Researcher: A tryptophan stands out on one of the target's helices, close to a stretch rich in acidic side chains. The target is a DR2231-like NTP pyrophosphohydrolase from an uncultured Caudovirales phage, possibly just one domain of it, and the design is a 94-residue minibinder.

Target sequence: MPLDVLMFQQACDQKPSPENAALYKSLMEEEFKEFIEAHWVKDDTEMLDGCMDLIWVTLGFCHMKGYDVQGAWDEVLRSNMAKVDPVTRKVTRREDGKILKPEGWKEPQLSKYTKKKLS

Starting binder: MSDEEQIYDLMREIARIARRRARRRRAFLWAAMARGVLHRITAADLRAVDDPADDADFYRKLRELRRVIRQSPPDPDELRFFRRFLRRVTRRYQ

In silico complex, binder last:
Amino acid sequence: MPLDVLMFQQACDQKPSPENAALYKSLMEEEFKEFIEAHWVKDDTEMLDGCMDLIWVTLGFCHMKGYDVQGAWDEVLRSNMAKVDPVTRKVTRREDGKILKPEGWKEPQLSKYTKKKLS
Amino acid sequence: MSDEEQIYDLMREIARIARRRARRRRAFLWAAMARGVLHRITAADLRAVDDPADDADFYRKLRELRRVIRQSPPDPDELRFFRRFLRRVTRRYQ
């Protein structure tokens, strides 16, 4: 998914820059408002369309900022799936329903993905 | 066909027209971004890419929606909800 959006942006000659990132931020705001309206009127087709567009422009914003979006996604995926028992394919819960973290579980660390290139 | 069903159908149509306009403007802005002229785009430039037929349809359906609500007033909670929808869509469309 992140690479699909990047390929589209490259095909459209959209290059990372503060100005282009700002446009994508405003598109994120607009898509969220459209989703909220679709939800209010119980329009499933428009809700799904809004969700897909919101995801698309959010990934686009991240690329315009120069983030390593695929790396960041993989780190979030690691942190979430580390909570899933590989045998049962279920999470473990406390008595109050809260999802337990395995021993040694670490918060996702995203700071290294905010730099596009290595020096 | 209930008046409530008609209200929701009109609201959906209104929101879809507004979304079509947003999509048309987005395509224009993406083209401006690719040409490096995004900083030059004005509100007048955006209005120039709007479809006049969609604009006319938006306001026609908005008038029809207001008429239906007036002729068959919903309960106070529903009326508050419909007015909130109208305010948001109208503000965003303008």

How do the two meet?

Modeller: That tryptophan is the target's W40, and the binder's fourth helix lies against it. The binder's first helix runs from target V41, past the acidic stretch, to a hydrophobic patch at target L23, Y24 and L27. All structures and outcomes here are computed predictions, with no experimental test behind them.

Researcher: The changes are all in the binder, and each round is compared with the baseline, the best design so far. What do M11→R and R92→K do?

Modeller: Predicted binding is reduced. In the baseline, M11 rests against target V41, and R92 forms salt bridges with target E34 and E37. The variant has no reliable modelled placement, so I cannot say whether the fault lies with a charge beside valine or with the shorter lysine.

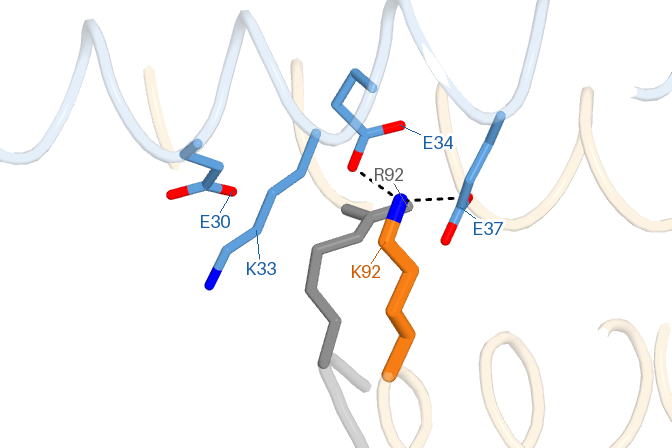
R92→K near target K33, E34 and E37, with the old side chain in gray, the new one in orange and target residues in blue. Each close-up shows one of several predicted models, with close polar atoms joined by dashes; the text goes by what most predictions agree on, which may be fewer bonds.

Researcher: What about W30→L with D54→I?

Modeller: This pair is expected to enhance affinity greatly, and it becomes the baseline. W30, in the first helix, lay against target F8, Y24 and L27 and hydrogen-bonded to Y24, whereas leucine only grazes the patch. Position 54, in the third helix, has no steady target contact either way. Binder R23 gains salt bridges to target E31 and E34, and binder R26 trades target D53 for E30. Less bulk may let the helix settle differently, but neither change can take sole credit.

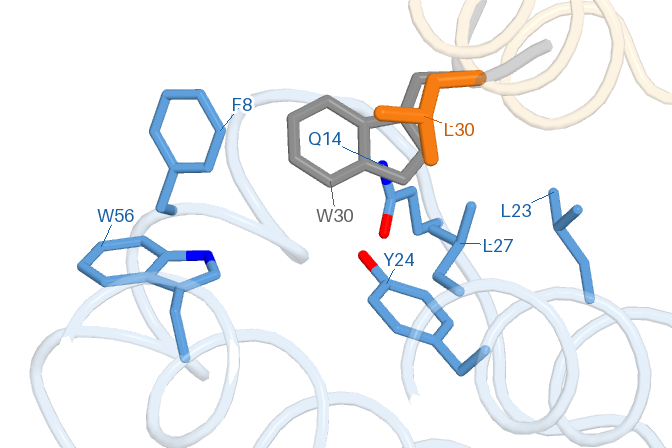
W30→L among target F8, L23, Y24 and L27.

Researcher: Next come R12→E and R88→Q.

Modeller: They are strongly disfavored by the calculation. Binder R12 hydrogen-bonded to the backbone of target V41 and lay against D43, while R88 covered target I36 and W40 and paired with E37. No dependable complex emerges. Glutamate beside D43 could be repelled, though the changes are not separated.

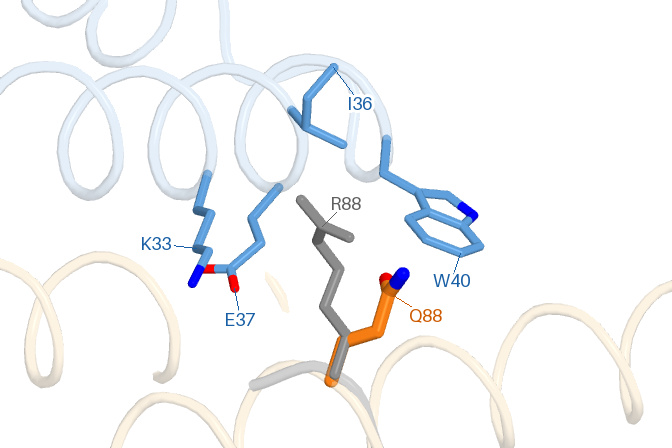
R88→Q near target I36, E37 and W40, with the variant laid onto the earlier design's pose.

Researcher: How do Y8→F and L30→F fare?

Modeller: The variant underperforms in silico. Position 8 still meets target V41 without its hydroxyl, and F30 sits more fully against target L23, Y24 and L27 than leucine did. These contacts do not explain the loss.

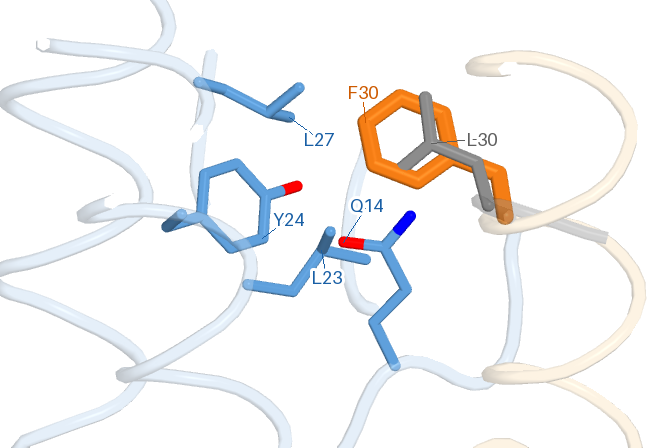
L30→F beside target L23, Y24 and L27.

Researcher: And R23→E together with F81→H?

Modeller: That combination is predicted to be deleterious. Binder R23 paired with target E31, E34 and D53; glutamate loses those bridges and brings a like charge near target D49. In the fourth helix, H81 keeps phenylalanine's contact with target W40 and adds hydrogen bonds, while R88 loses its bridge to target E37. The charge reversal is the likelier culprit, although it is not isolated.

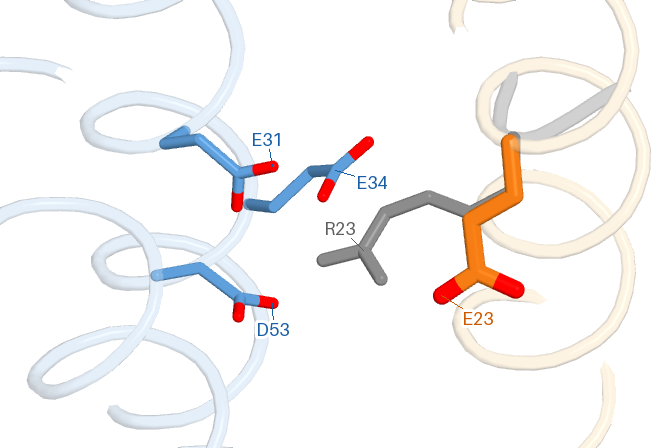
R23→E near target E31, E34 and D53.

Researcher: What happens with L30→I alone?

Modeller: It is expected to reduce affinity. Isoleucine still brushes target Q14 and L23 but loses leucine's light contact with Y24 and L27. Branching next to the backbone may suit this helical position less well, even at the same size.

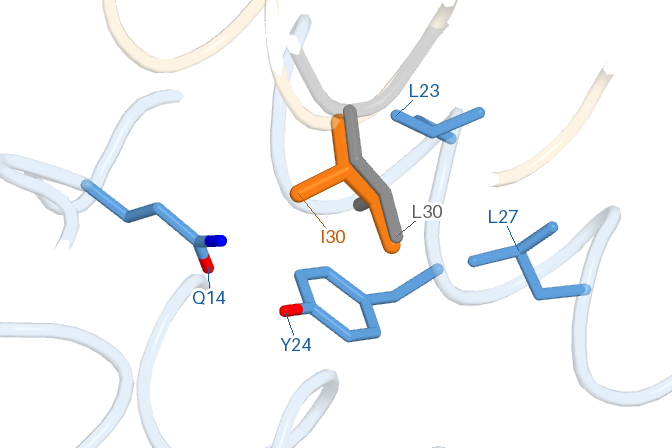
L30→I with target Q14, L23, Y24 and L27.

Researcher: Then A22→K, in the first helix?

Modeller: The calculation disfavors it. Alanine hardly reached target E30 and E34, and lysine forms a salt bridge with E30, as does binder R92. However, binder R26 loses E30 and binder R23 loses E34. The added charge seems to compete for partners already in use.

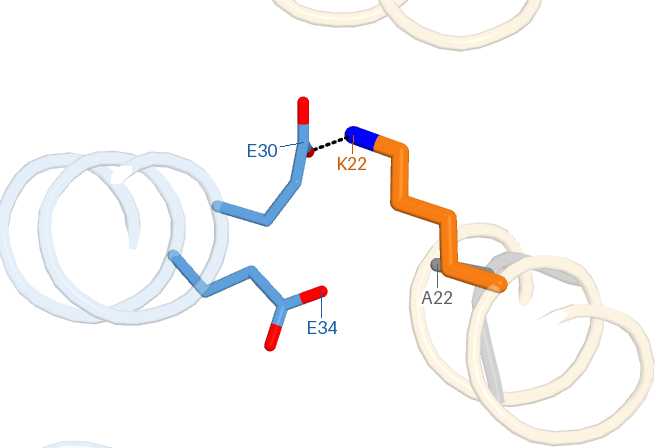
A22→K beside target E30 and E34.

Researcher: What comes of R12→Y with R92→N?

Modeller: Predicted binding is sharply reduced. Binder R12 held the target at V41 and D43, and R92 bridged to target E34 and E37. Neutral replacements cannot form salt bridges, which may matter on so acidic a surface, but the variant's position is too uncertain to assign blame.

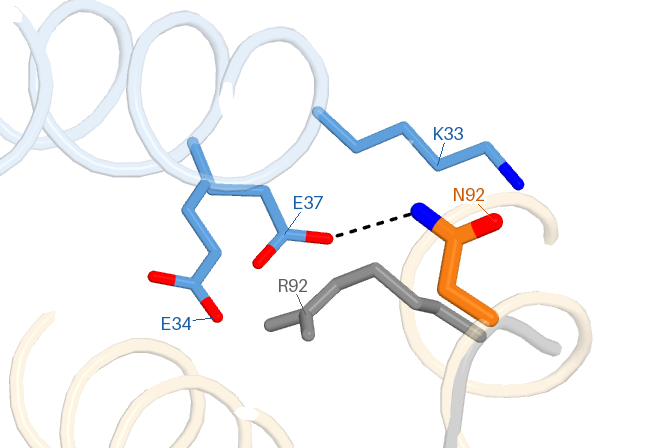
R92→N near target K33, E34 and E37.

Researcher: How about R26→Y and L29→Y?

Modeller: These are predicted to be highly deleterious, and no convincing complex forms. R26 laid its long chain on target L27 while pairing with E30 and E31, and L29 met target L23. Tyrosine cannot supply that charge, and the added rings may crowd the patch.

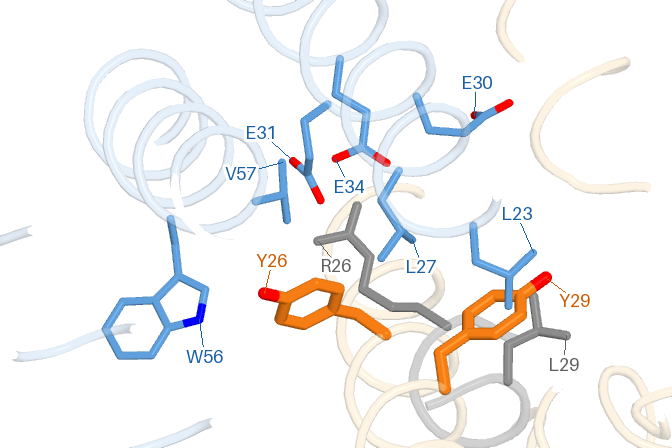
R26→Y and L29→Y near target L23, L27, E30 and E31.

Researcher: What does A34→G do?

Modeller: It outperforms the baseline in silico and is carried forward. Alanine and glycine alike only skim the target's loop region at C12 and D13, but binder L30 now rests properly on target L27. Removing the methyl group may let this end of the first helix sit closer.

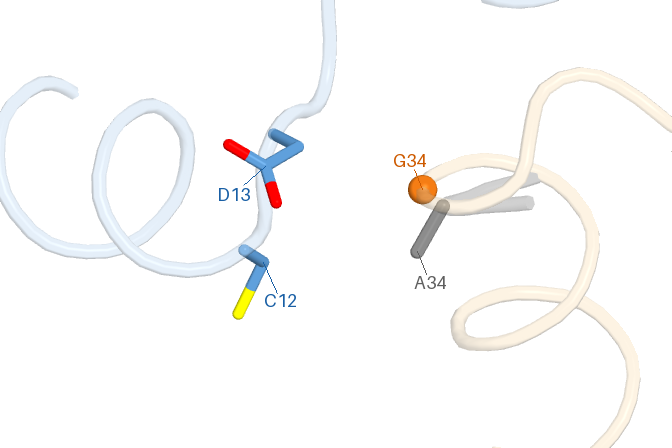
A34→G near target C12 and D13.

Researcher: Next are R16→I and R19→D.

Modeller: A large drop in affinity is expected. Binder R16 paired with target D43 and E46, and R19 with target E31, E34, E46 and D53. The variant cannot be placed with confidence, plausibly because it removes both positive charges and points an acid into an acidic cluster.

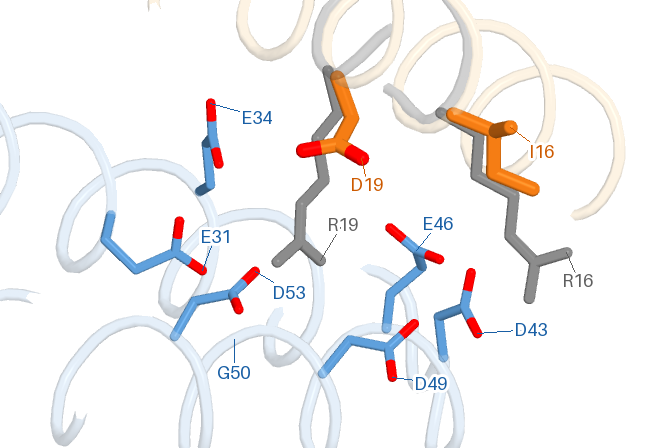
R16→I and R19→D near target E31, E34, D43, E46 and D53, with the variant laid onto the earlier design's pose.

Researcher: And R19→K with F85→Y?

Modeller: The pair is disfavored by the calculation. Lysine bridges to target E46 and D49 but gives up arginine's bridges to E31, E34 and D53. Y85 touches target E37, W40 and V41 just as phenylalanine did, while binder L30 slips off target L27. Arginine's broad guanidinium group probably serves the cluster better, though the tyrosine may contribute to the loss.

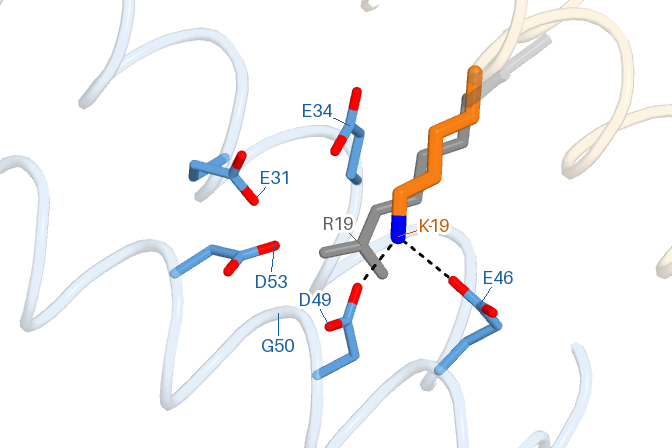
R19→K among target E31, E34, E46, D49 and D53.

Researcher: What about L86→I, in the fourth helix?

Modeller: It is predicted to be neutral, so the baseline stays. Neither side chain steadily touches the target. Binder F85 and V89 lose contact with target E37, at no apparent cost.

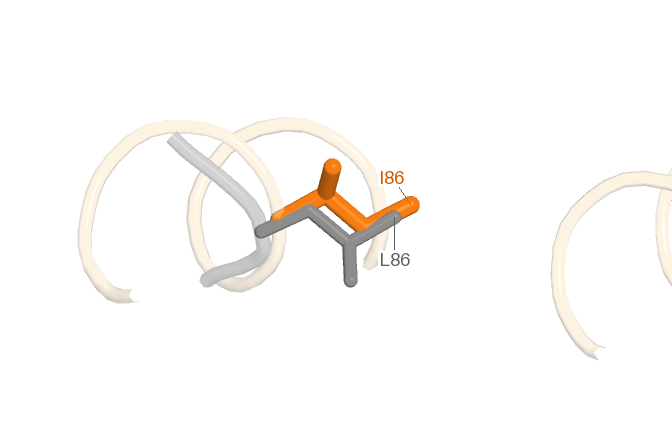
L86→I, with no target residue close enough to be drawn.

Researcher: How do L30→H and M33→Q turn out?

Modeller: They underperform badly in silico, leaving no trustworthy arrangement. L30 lay on target Y24 and L27, and M33 nestled among target Q14, N20, L23 and Y24. Making both more polar probably weakens the hydrophobic contact.

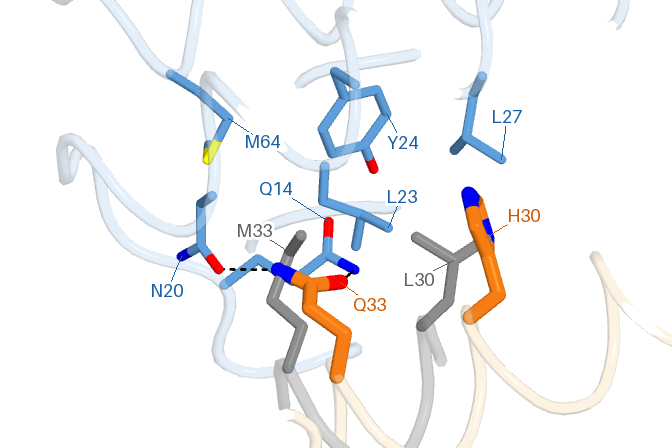
L30→H and M33→Q near target Q14, N20, L23, Y24 and L27.

Researcher: And L29→N by itself?

Modeller: Predicted binding is greatly reduced. Leucine sat against target L23, and with asparagine the binder has no well-defined placement. A short polar side chain presumably covers L23 poorly, and it is also less suited to a helix.

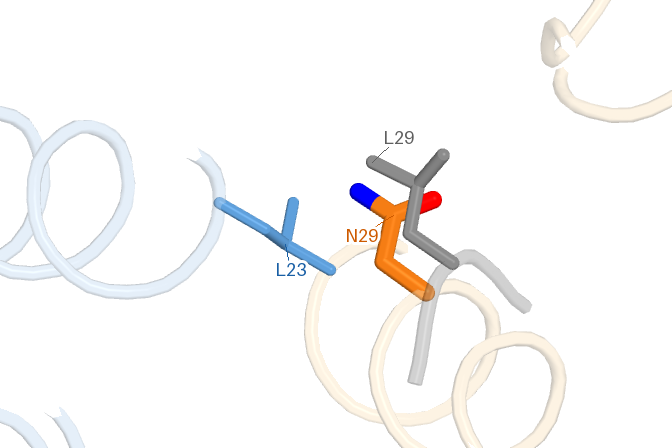
L29→N beside target L23.

Researcher: What follows from G34→L and L38→H?

Modeller: The calculation strongly disfavors them and yields no reliable complex. G34 lay just within reach of target C12 and D13, where leucine may not fit. L38, in the loop after the first helix, covered target L23, which the more polar histidine may do less well. Either could be responsible.

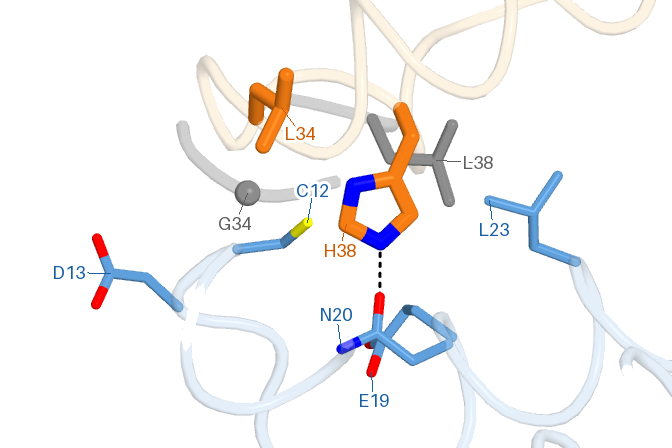
G34→L and L38→H near target C12, D13, E19 and L23.

Researcher: Now L30→F with F85→W?

Modeller: Together they are expected to reduce affinity. F30 adds target L23 to leucine's contacts with Y24 and L27, while W85 keeps target W40 and V41 but loses E37. Both variants carrying F30 fall behind, hinting that extra bulk there does not help, although each includes another change.

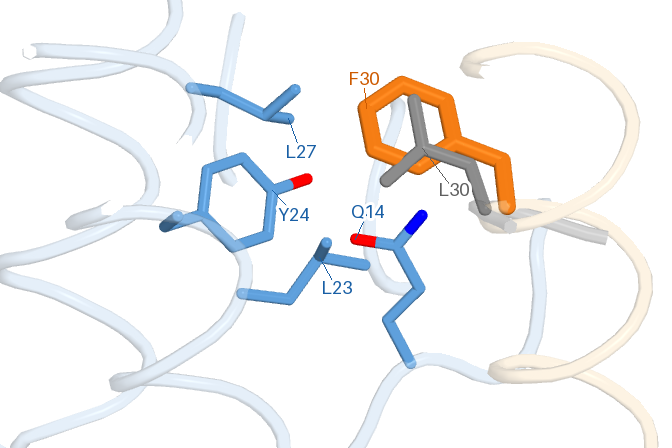
L30→F against target L23, Y24 and L27.

Researcher: What about L86→I with R88→S?

Modeller: Predicted binding is improved, and both changes join the baseline. I86 still has no steady target contact. Serine gives up arginine's contact with target I36 and its salt bridge to E37, but hydrogen-bonds to E37 and stays against W40. Since L86→I alone is neutral, the serine probably brings the gain, perhaps by fitting more compactly.

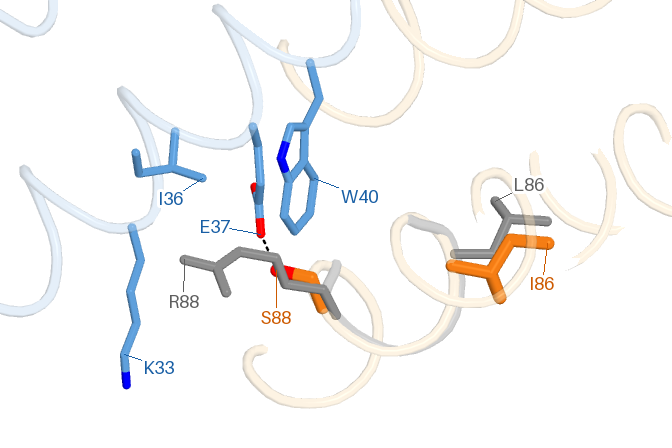
L86→I and R88→S with target I36, E37 and W40.

Researcher: And V89→P?

Modeller: It is predicted to be strongly deleterious. Proline touches target E37 as valine did, but binder R84 loses target W40 and binder R23 loses its bridge to target D49. Lacking a backbone amide hydrogen, proline probably distorts the fourth helix.

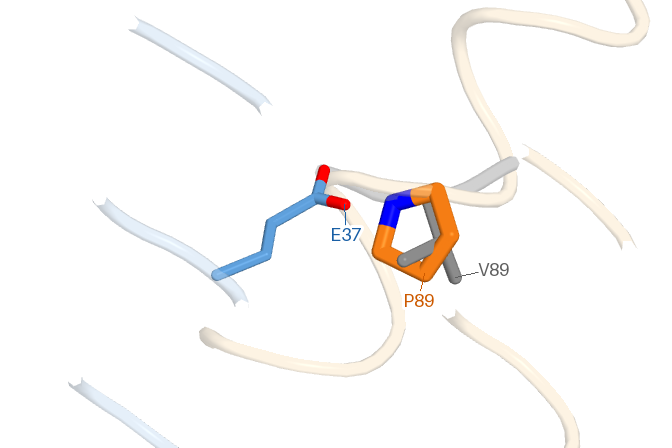
V89→P beside target E37.

Researcher: Which design comes out best overall?

Modeller: The one carrying W30→L, A34→G, D54→I, L86→I and R88→S. It far outperforms the start in silico, with a confidently predicted interface.

Final binder: MSDEEQIYDLMREIARIARRRARRRRAFLLAAMGRGVLHRITAADLRAVDDPAIDADFYRKLRELRRVIRQSPPDPDELRFFRRFIRSVTRRYQ

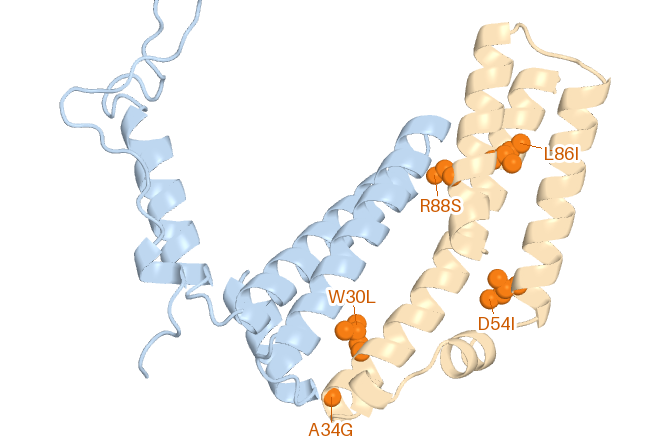
The final complex, with the target in pale blue, the binder in pale orange and side chains that differ from the start as orange spheres.

Researcher: So what does this target want from a binder?

Modeller: The predictions favor arginines at binder positions 12, 16, 19, 23, 26 and 92, facing the acidic surface from target E31 to D53, although each is changed only alongside another residue. Around target L23, Y24 and L27 they favor nonpolar side chains of moderate size, namely binder L29, L30, M33 and L38, with glycine at 34. Target W40 and V41 are covered by binder Y8, M11, F81 and F85, and a small hydrogen-bonding serine at 88 appears to suit target E37.

They disfavor acids facing the acidic cluster, an extra lysine at 22, polar or bulkier replacements at the hydrophobic patch, isoleucine at 30 and proline at 89. An added contact is not in itself a predicted gain, especially when it displaces others.